User: What surface does this minibinder cover on its target, the 16S rRNA methyltransferase RsmD from the Bacteroidota/Chlorobiota group?

The target is: MRIIAGRFRRKTLRAPQGHLTRPTTDRTRESLFHLVESRMDLEGADVLDLFAGTGALGLEAISRGAAAVTFVELQGPVLAYARENARALGVEEACVFIRGDAVAYLRRYSGPPFDLILADPPYDLPELPQLPEMAFPHLKPHGLFVLEHDKRHKFEGHPHLDTSRRYGRTIVSVFRPQPVKR

The 91-residue starting binder is: MKKFKSEKEAEKFFKEISKLFKKAQKDPENAEKYFKKARKLLKKYFGDNEEIDHYISLAEKNPENLLRILAAITFQVSEMLNKLFKKFLKK

Predicted structure:
């Protein structure tokens, strides 16, 4: 798995043995950031990476100019890879690493709002349909919530949905904290 | 690890930690003093906890992240209270 663009382009990220790192994941991440960068400037952004895994999404954001990332990951050993990846890139001090349940974190978050919230949950997460509404209070007025999901969930007609794009079996949906005007 | 005896004790702990971090943000020249007090108070309720030690170390290295670190501590306090109530209900 590699950083695709920005100051750390082509740098390799480590993952635990048994993690699936597929070429389509890299393609999806590239496409996700094309959607983000067409809608906001990442330079100086405060980012929340929910369901962080080894940190690929949040570290890509830093490579593209984000100032800070908070990583939330349930599995301590997996979060340790995200921390080590950030350290190898020299950006550990721009990062906050939280071992915890991402849904619980959203429900209890009391800190400053983010410019960008990224979520790549398990596709069978029961709370998946409610994630946008949970994220909106934690976004700056012009912030984005970006959700990776599959066809089991459809957000067509959602008043906050900015766009939705399909990349094979993966769908990336972008939401705004205010209703989208037509 | 020490446990909170009441919701009021947890609120008092949270207010004191918040106060110490706000002081560190406002007075960087004396930030080490406030971080030392915060670490002692956190150890009272969390003991020698690797995650908490990391949060404090991060605050010492990069105080501009204080509010996000405070949010992390708030989350941990909430999770401790949640676990306590679940453990009580199982008995």

Model: It covers a stretch of strand around target V96 and I98, plus neighboring helices and loops bearing R83, E93, Y105, R108, Y109 and P112. The binder meets this surface with its third and fourth helices. Every structure and binding outcome here is a model's prediction, not a measurement.

User: Tell me whether the binder replacement A10→G affects binding.

Model: It doesn't appear to: predicted binding is about the same. Position 10, in the first helix, makes no lasting target contact as alanine or glycine. The starting sequence remains the working design, the best so far, from which each mutant is made and against which it is judged.

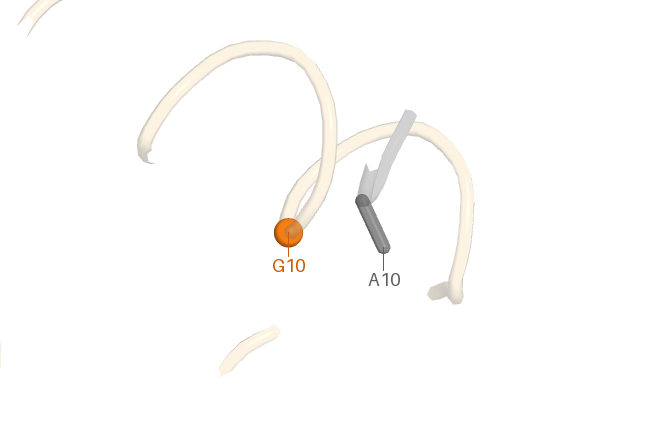
Binder A10→G has no target residue near enough to draw; close-ups show old side chains in gray, new ones in orange and target residues in blue. In every panel, a dashed line is a polar contact in that particular model; the discussion ignores those that don't recur across predictions.

User: Any binding benefit from A71→Y?

Model: None. It's a large predicted liability. Binder A71, in the fourth helix, rests against target Y109, and with tyrosine the binder has no reliable placement. The ring probably needs more room than this spot offers.

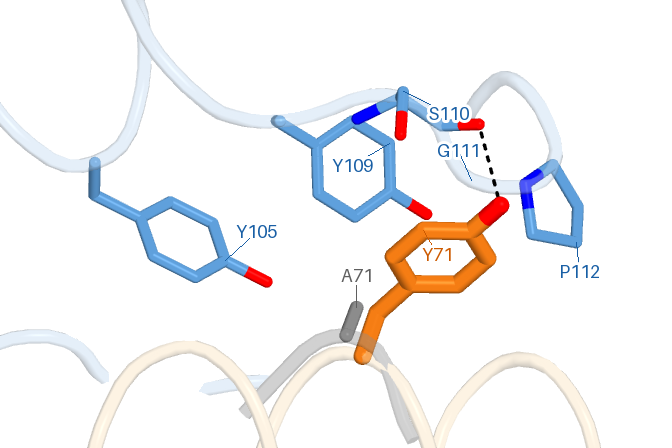
Binder A71→Y is shown with target Y105, Y109 and P112.

User: True or false: compared with the working design, E51→D with K61→Y changes binding very little.

Model: False; predicted binding deteriorates. Both replacements lie in the third helix. Binder E51 has no regular partner, whereas D51 forms a salt bridge with target R83. Binder K61 lies against target E93, a contact tyrosine loses. Removing a positive charge beside that glutamate may hurt, but this mutant alone cannot separate the replacements.

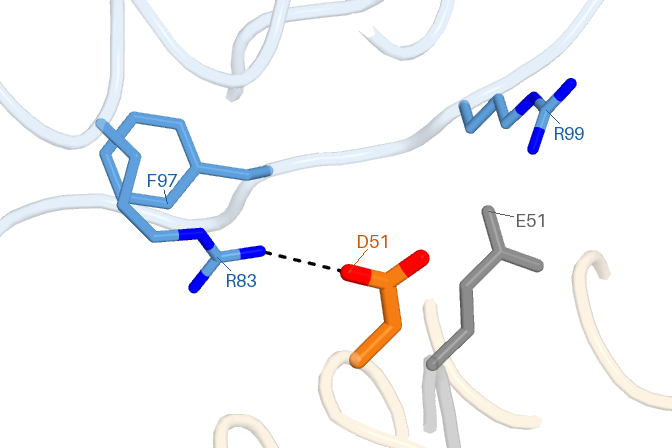
Binder E51→D is shown with target R83, F97 and R99.

User: Should I expect A71→G to leave binding intact, or change it?

Model: Expect a change, much for the worse. The alanine touches target Y109, while the glycine mutant cannot be placed with confidence. Glycine removes the methyl group and tends to loosen helices. Given the tyrosine result, this position seems to need something small that also supports the helix.

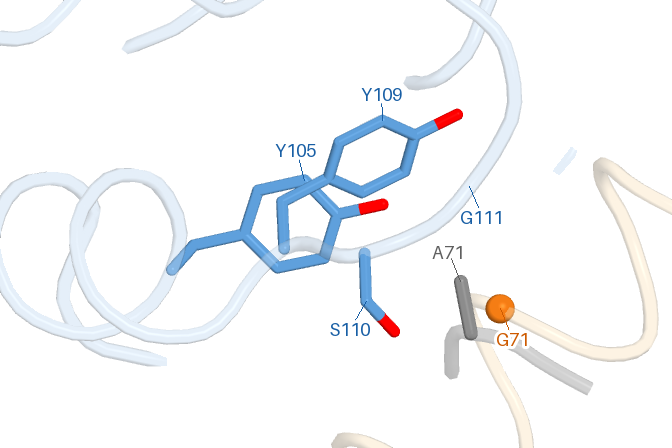
Binder A71→G is shown with target Y105, Y109 and S110.

User: Tell me whether L58→F with R68→N affects binding.

Model: It seems to: predicted binding weakens. In the third helix, binder L58 touches target E93 and V96, and phenylalanine extends this to A94 and C95. In the fourth, binder R68 forms a salt bridge with target D46 and lies along P112 and F114; asparagine trades all that for a hydrogen bond to target Y109. Elsewhere, binder Y55, I69 and S78 gain contacts with target I98, V96 and R108, respectively. Losing arginine's charge and reach may outweigh these gains, though neither replacement is isolated.

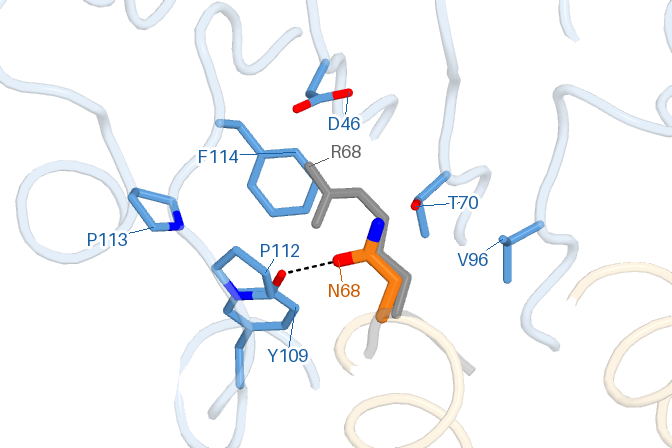
Binder R68→N is shown with target D46, Y109, P112 and F114.

User: Any binding benefit from E51→D alone?

Model: No predicted benefit, no harm. The previously unengaged position again gains a salt bridge to target R83, but the working design stays unchanged. This points to K61→Y as the likely problem in the earlier pair.

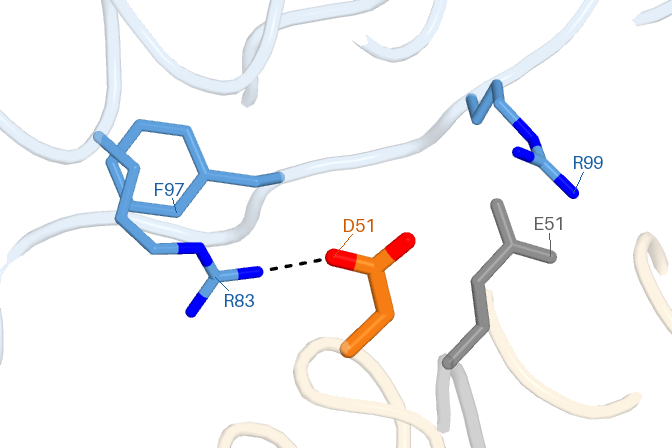
Binder E51→D is shown beside target R83, F97 and R99.

User: True or false: F21→N changes binding very little.

Model: False; predicted binding improves. Binder F21, in the first helix, has no consistent target contact, but asparagine hydrogen-bonds to target S110. A small amide plausibly suits this polar loop residue better than a nonpolar ring. Other shifts may contribute: binder Q76 gains a hydrogen bond to the backbone of target R99, and binder S78 to target R108, while binder F75 loses touch with target G100. The working design now carries F21→N.

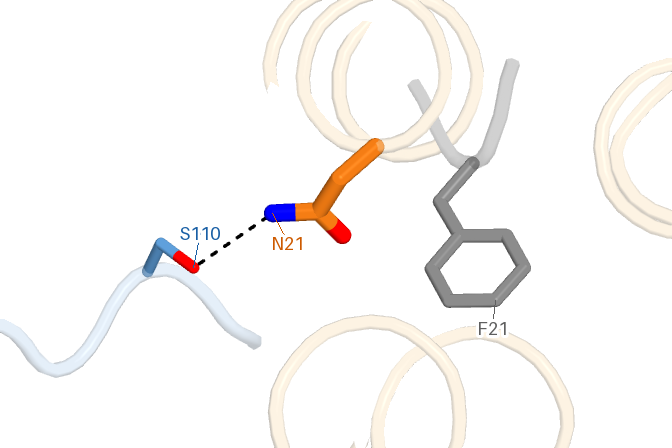
Binder F21→N is shown with target S110, with the old binder laid onto the new pose.

User: Should I expect M80→K to leave binding intact, or change it?

Model: Expect it to become far worse. Binder M80, in the fourth helix, makes no persistent target contact, yet the lysine mutant has no dependable bound position. The contacts don't explain this; perhaps the charge disturbs the binder's own packing.

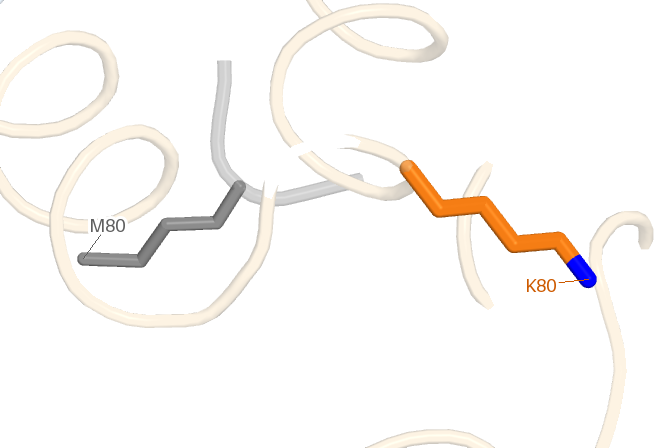
Binder M80→K is shown with the mutant laid onto the earlier design's pose and no target residue near enough to draw.

User: Tell me whether Q76→M with E79→R affects binding.

Model: It seems to: modelled binding weakens. Both sit in the fourth helix. Binder Q76 hydrogen-bonds to the backbone of target R99, whereas methionine only grazes target V96, F97 and I98. Binder E79 forms a salt bridge with target R108; arginine instead lies against target R99 and hydrogen-bonds to its backbone, bringing positive charges together. The lost polar pairings, the repulsion or both could be responsible.

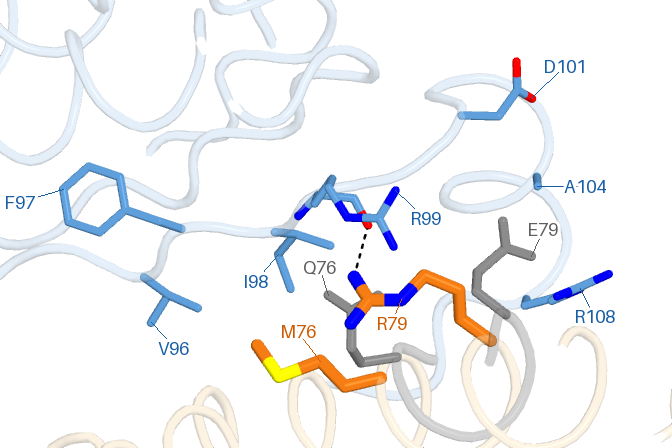
Binder Q76→M and E79→R are shown with target V96, F97, I98, R99 and R108.

User: Any binding benefit from E51→D with N65→L?

Model: Yes, a large predicted benefit. In the current working design, binder E51 forms a salt bridge with target R99, and D51 pairs with both R83 and R99. Binder N65, in a loop, just brushes target E93, while leucine settles against target A94, a natural nonpolar match. Binder N62 and R68 also gain hydrogen bonds to the backbones of target E93 and P113, respectively.

The earlier neutral result for E51→D suggests the leucine matters, but that mutant lacks N21, so the credit stays with the pair. Both join the working design.

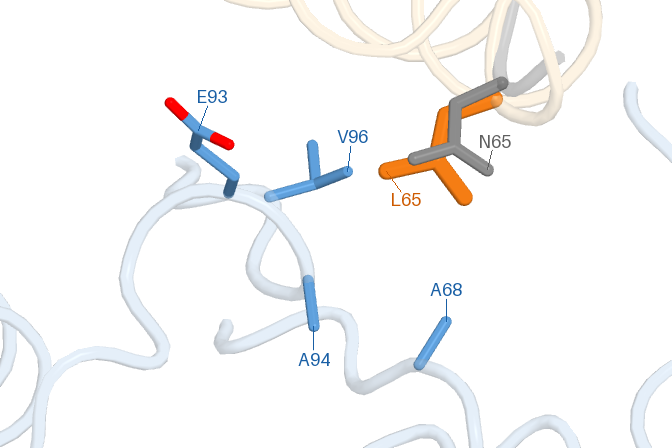
Binder N65→L is shown with target A68, E93, A94 and V96.

User: True or false: F75→I changes binding very little.

Model: False; computed binding deteriorates sharply. From the fourth helix, binder F75 spans target I98, G100, A104, Y105 and R108. Isoleucine reaches only Y105, R108 and Y109, suggesting that a shorter, branched side chain cannot fill the ring's place. Binder Y55 and A71 gain contacts, but binder K61, L65 and E79 lose theirs with target E93, A94 and R108.

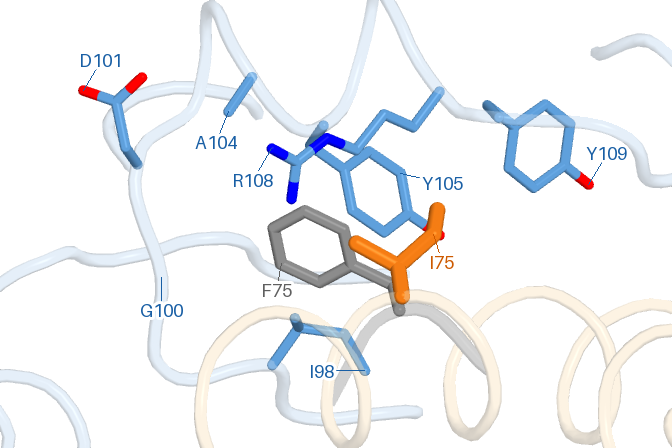
Binder F75→I is shown with target I98, G100, A104, Y105, R108 and Y109.

User: Should I expect K61→R with N82→K to leave binding intact, or change it?

Model: Expect it to stay roughly intact. Binder R61 keeps lysine's contact with target E93 and adds a salt bridge. Binder N82, in the fourth helix, hardly reaches target R108, and lysine puts a like charge beside it. The effects may cancel, or both may be small. Neither replacement is kept.

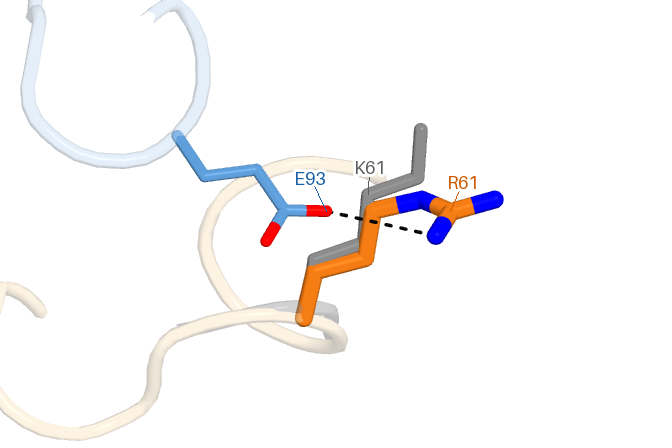
Binder K61→R is shown with target E93.

User: Tell me whether L58→A affects binding.

Model: It seems to: predicted binding weakens. Leucine covers target E93 and V96, while alanine holds no stable contact, probably because it is too short. Binder K61 also leaves target E93, and binder N62 touches that residue but loses its hydrogen bond to it. A new bond from binder N21 to the backbone of target S110 apparently doesn't compensate.

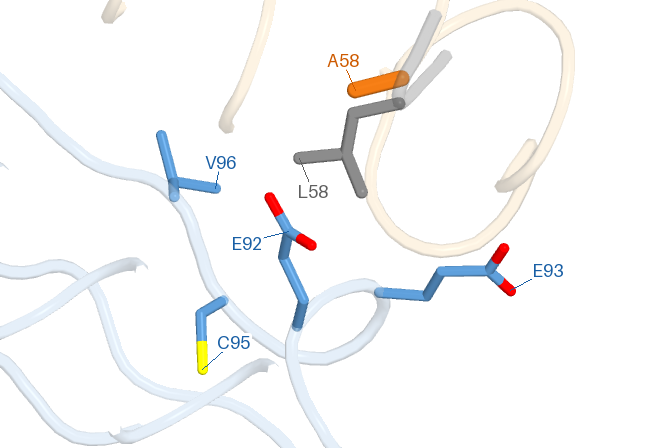
Binder L58→A is shown with target E92, E93, C95 and V96.

User: Any binding benefit from L65→Y with F75→V?

Model: None. The pair is a severe predicted liability. Binder position 65 moves from target A94 to target A68. Valine at 75 keeps target Y105 and R108 but gives up I98, G100 and A104. Binder A71 gains contact with target Y109, while binder N21 and K61 lose target S110 and E93. The resemblance to F75→I suggests the missing ring matters, though the tyrosine's share is unknown.

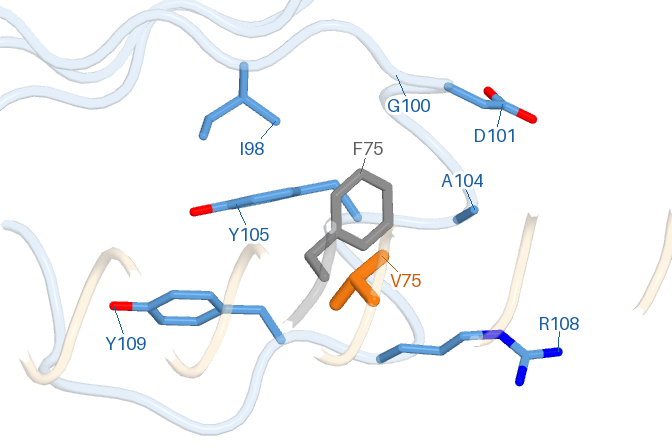
Binder F75→V is shown with target I98, G100, A104, Y105 and R108.

User: True or false: K61→Y with Q76→D changes binding very little.

Model: False; predicted binding deteriorates greatly. In the working design, binder K61 meets target E93 and binder Q76 hydrogen-bonds to the backbone of target R99. The mutant's placement is too uncertain to assign contacts. Aspartate may be too short for that bond and lacks glutamine's donor group, but K61→Y is already suspect, so either could contribute.

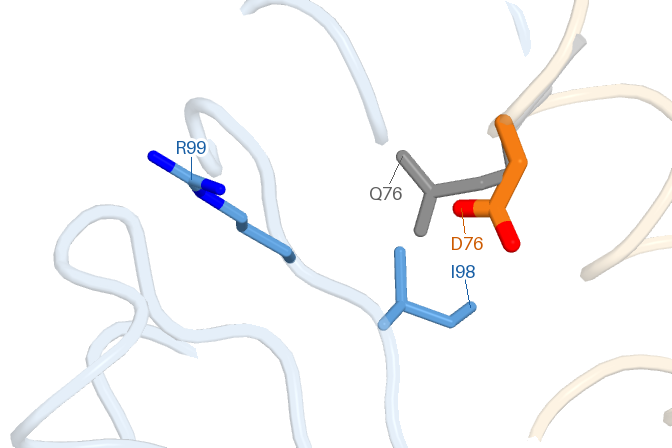
Binder Q76→D is shown with target I98 and R99.

User: Which design comes out best overall?

Model: The one carrying F21→N, E51→D and N65→L. It is predicted to bind far better than the start, with a confidently modelled interface.

Its sequence is: MKKFKSEKEAEKFFKEISKLNKKAQKDPENAEKYFKKARKLLKKYFGDNEDIDHYISLAEKNPELLLRILAAITFQVSEMLNKLFKKFLKK

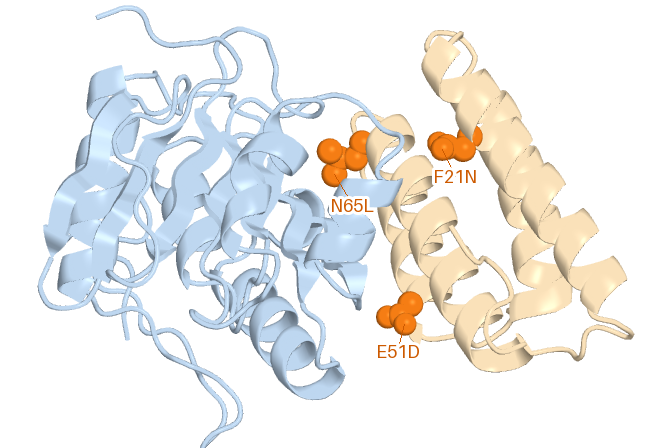
The whole final complex shows the target in pale blue, the binder in pale orange and the side chains that differ from the start as orange spheres.

User: What does this target want from a binder?

Model: The predictions favor nonpolar side chains sized to their sites: phenylalanine at binder position 75 across target I98, A104 and Y105, leucine at 58 against target E93 and V96, and alanine at 71 near target Y109. Leucine at 65 on target A94 is favored together with aspartate at 51 beside target R83 and R99.

Around these, they favor polar partners, most clearly asparagine at binder position 21 for target S110. Paired replacements give less direct support for arginine at 68 facing target D46, lysine or arginine at 61 by target E93, glutamine at 76 for the backbone of target R99, and glutamate at 79 opposite target R108.

They disfavor tyrosine or glycine at 71, smaller branched residues at 75, alanine at 58 and probably tyrosine at 61. Lysine at 80 is also disfavored, although the methionine there has no regular target partner. An added salt bridge alone need not improve predicted binding, so a new contact is best judged alongside the fit of the whole interface.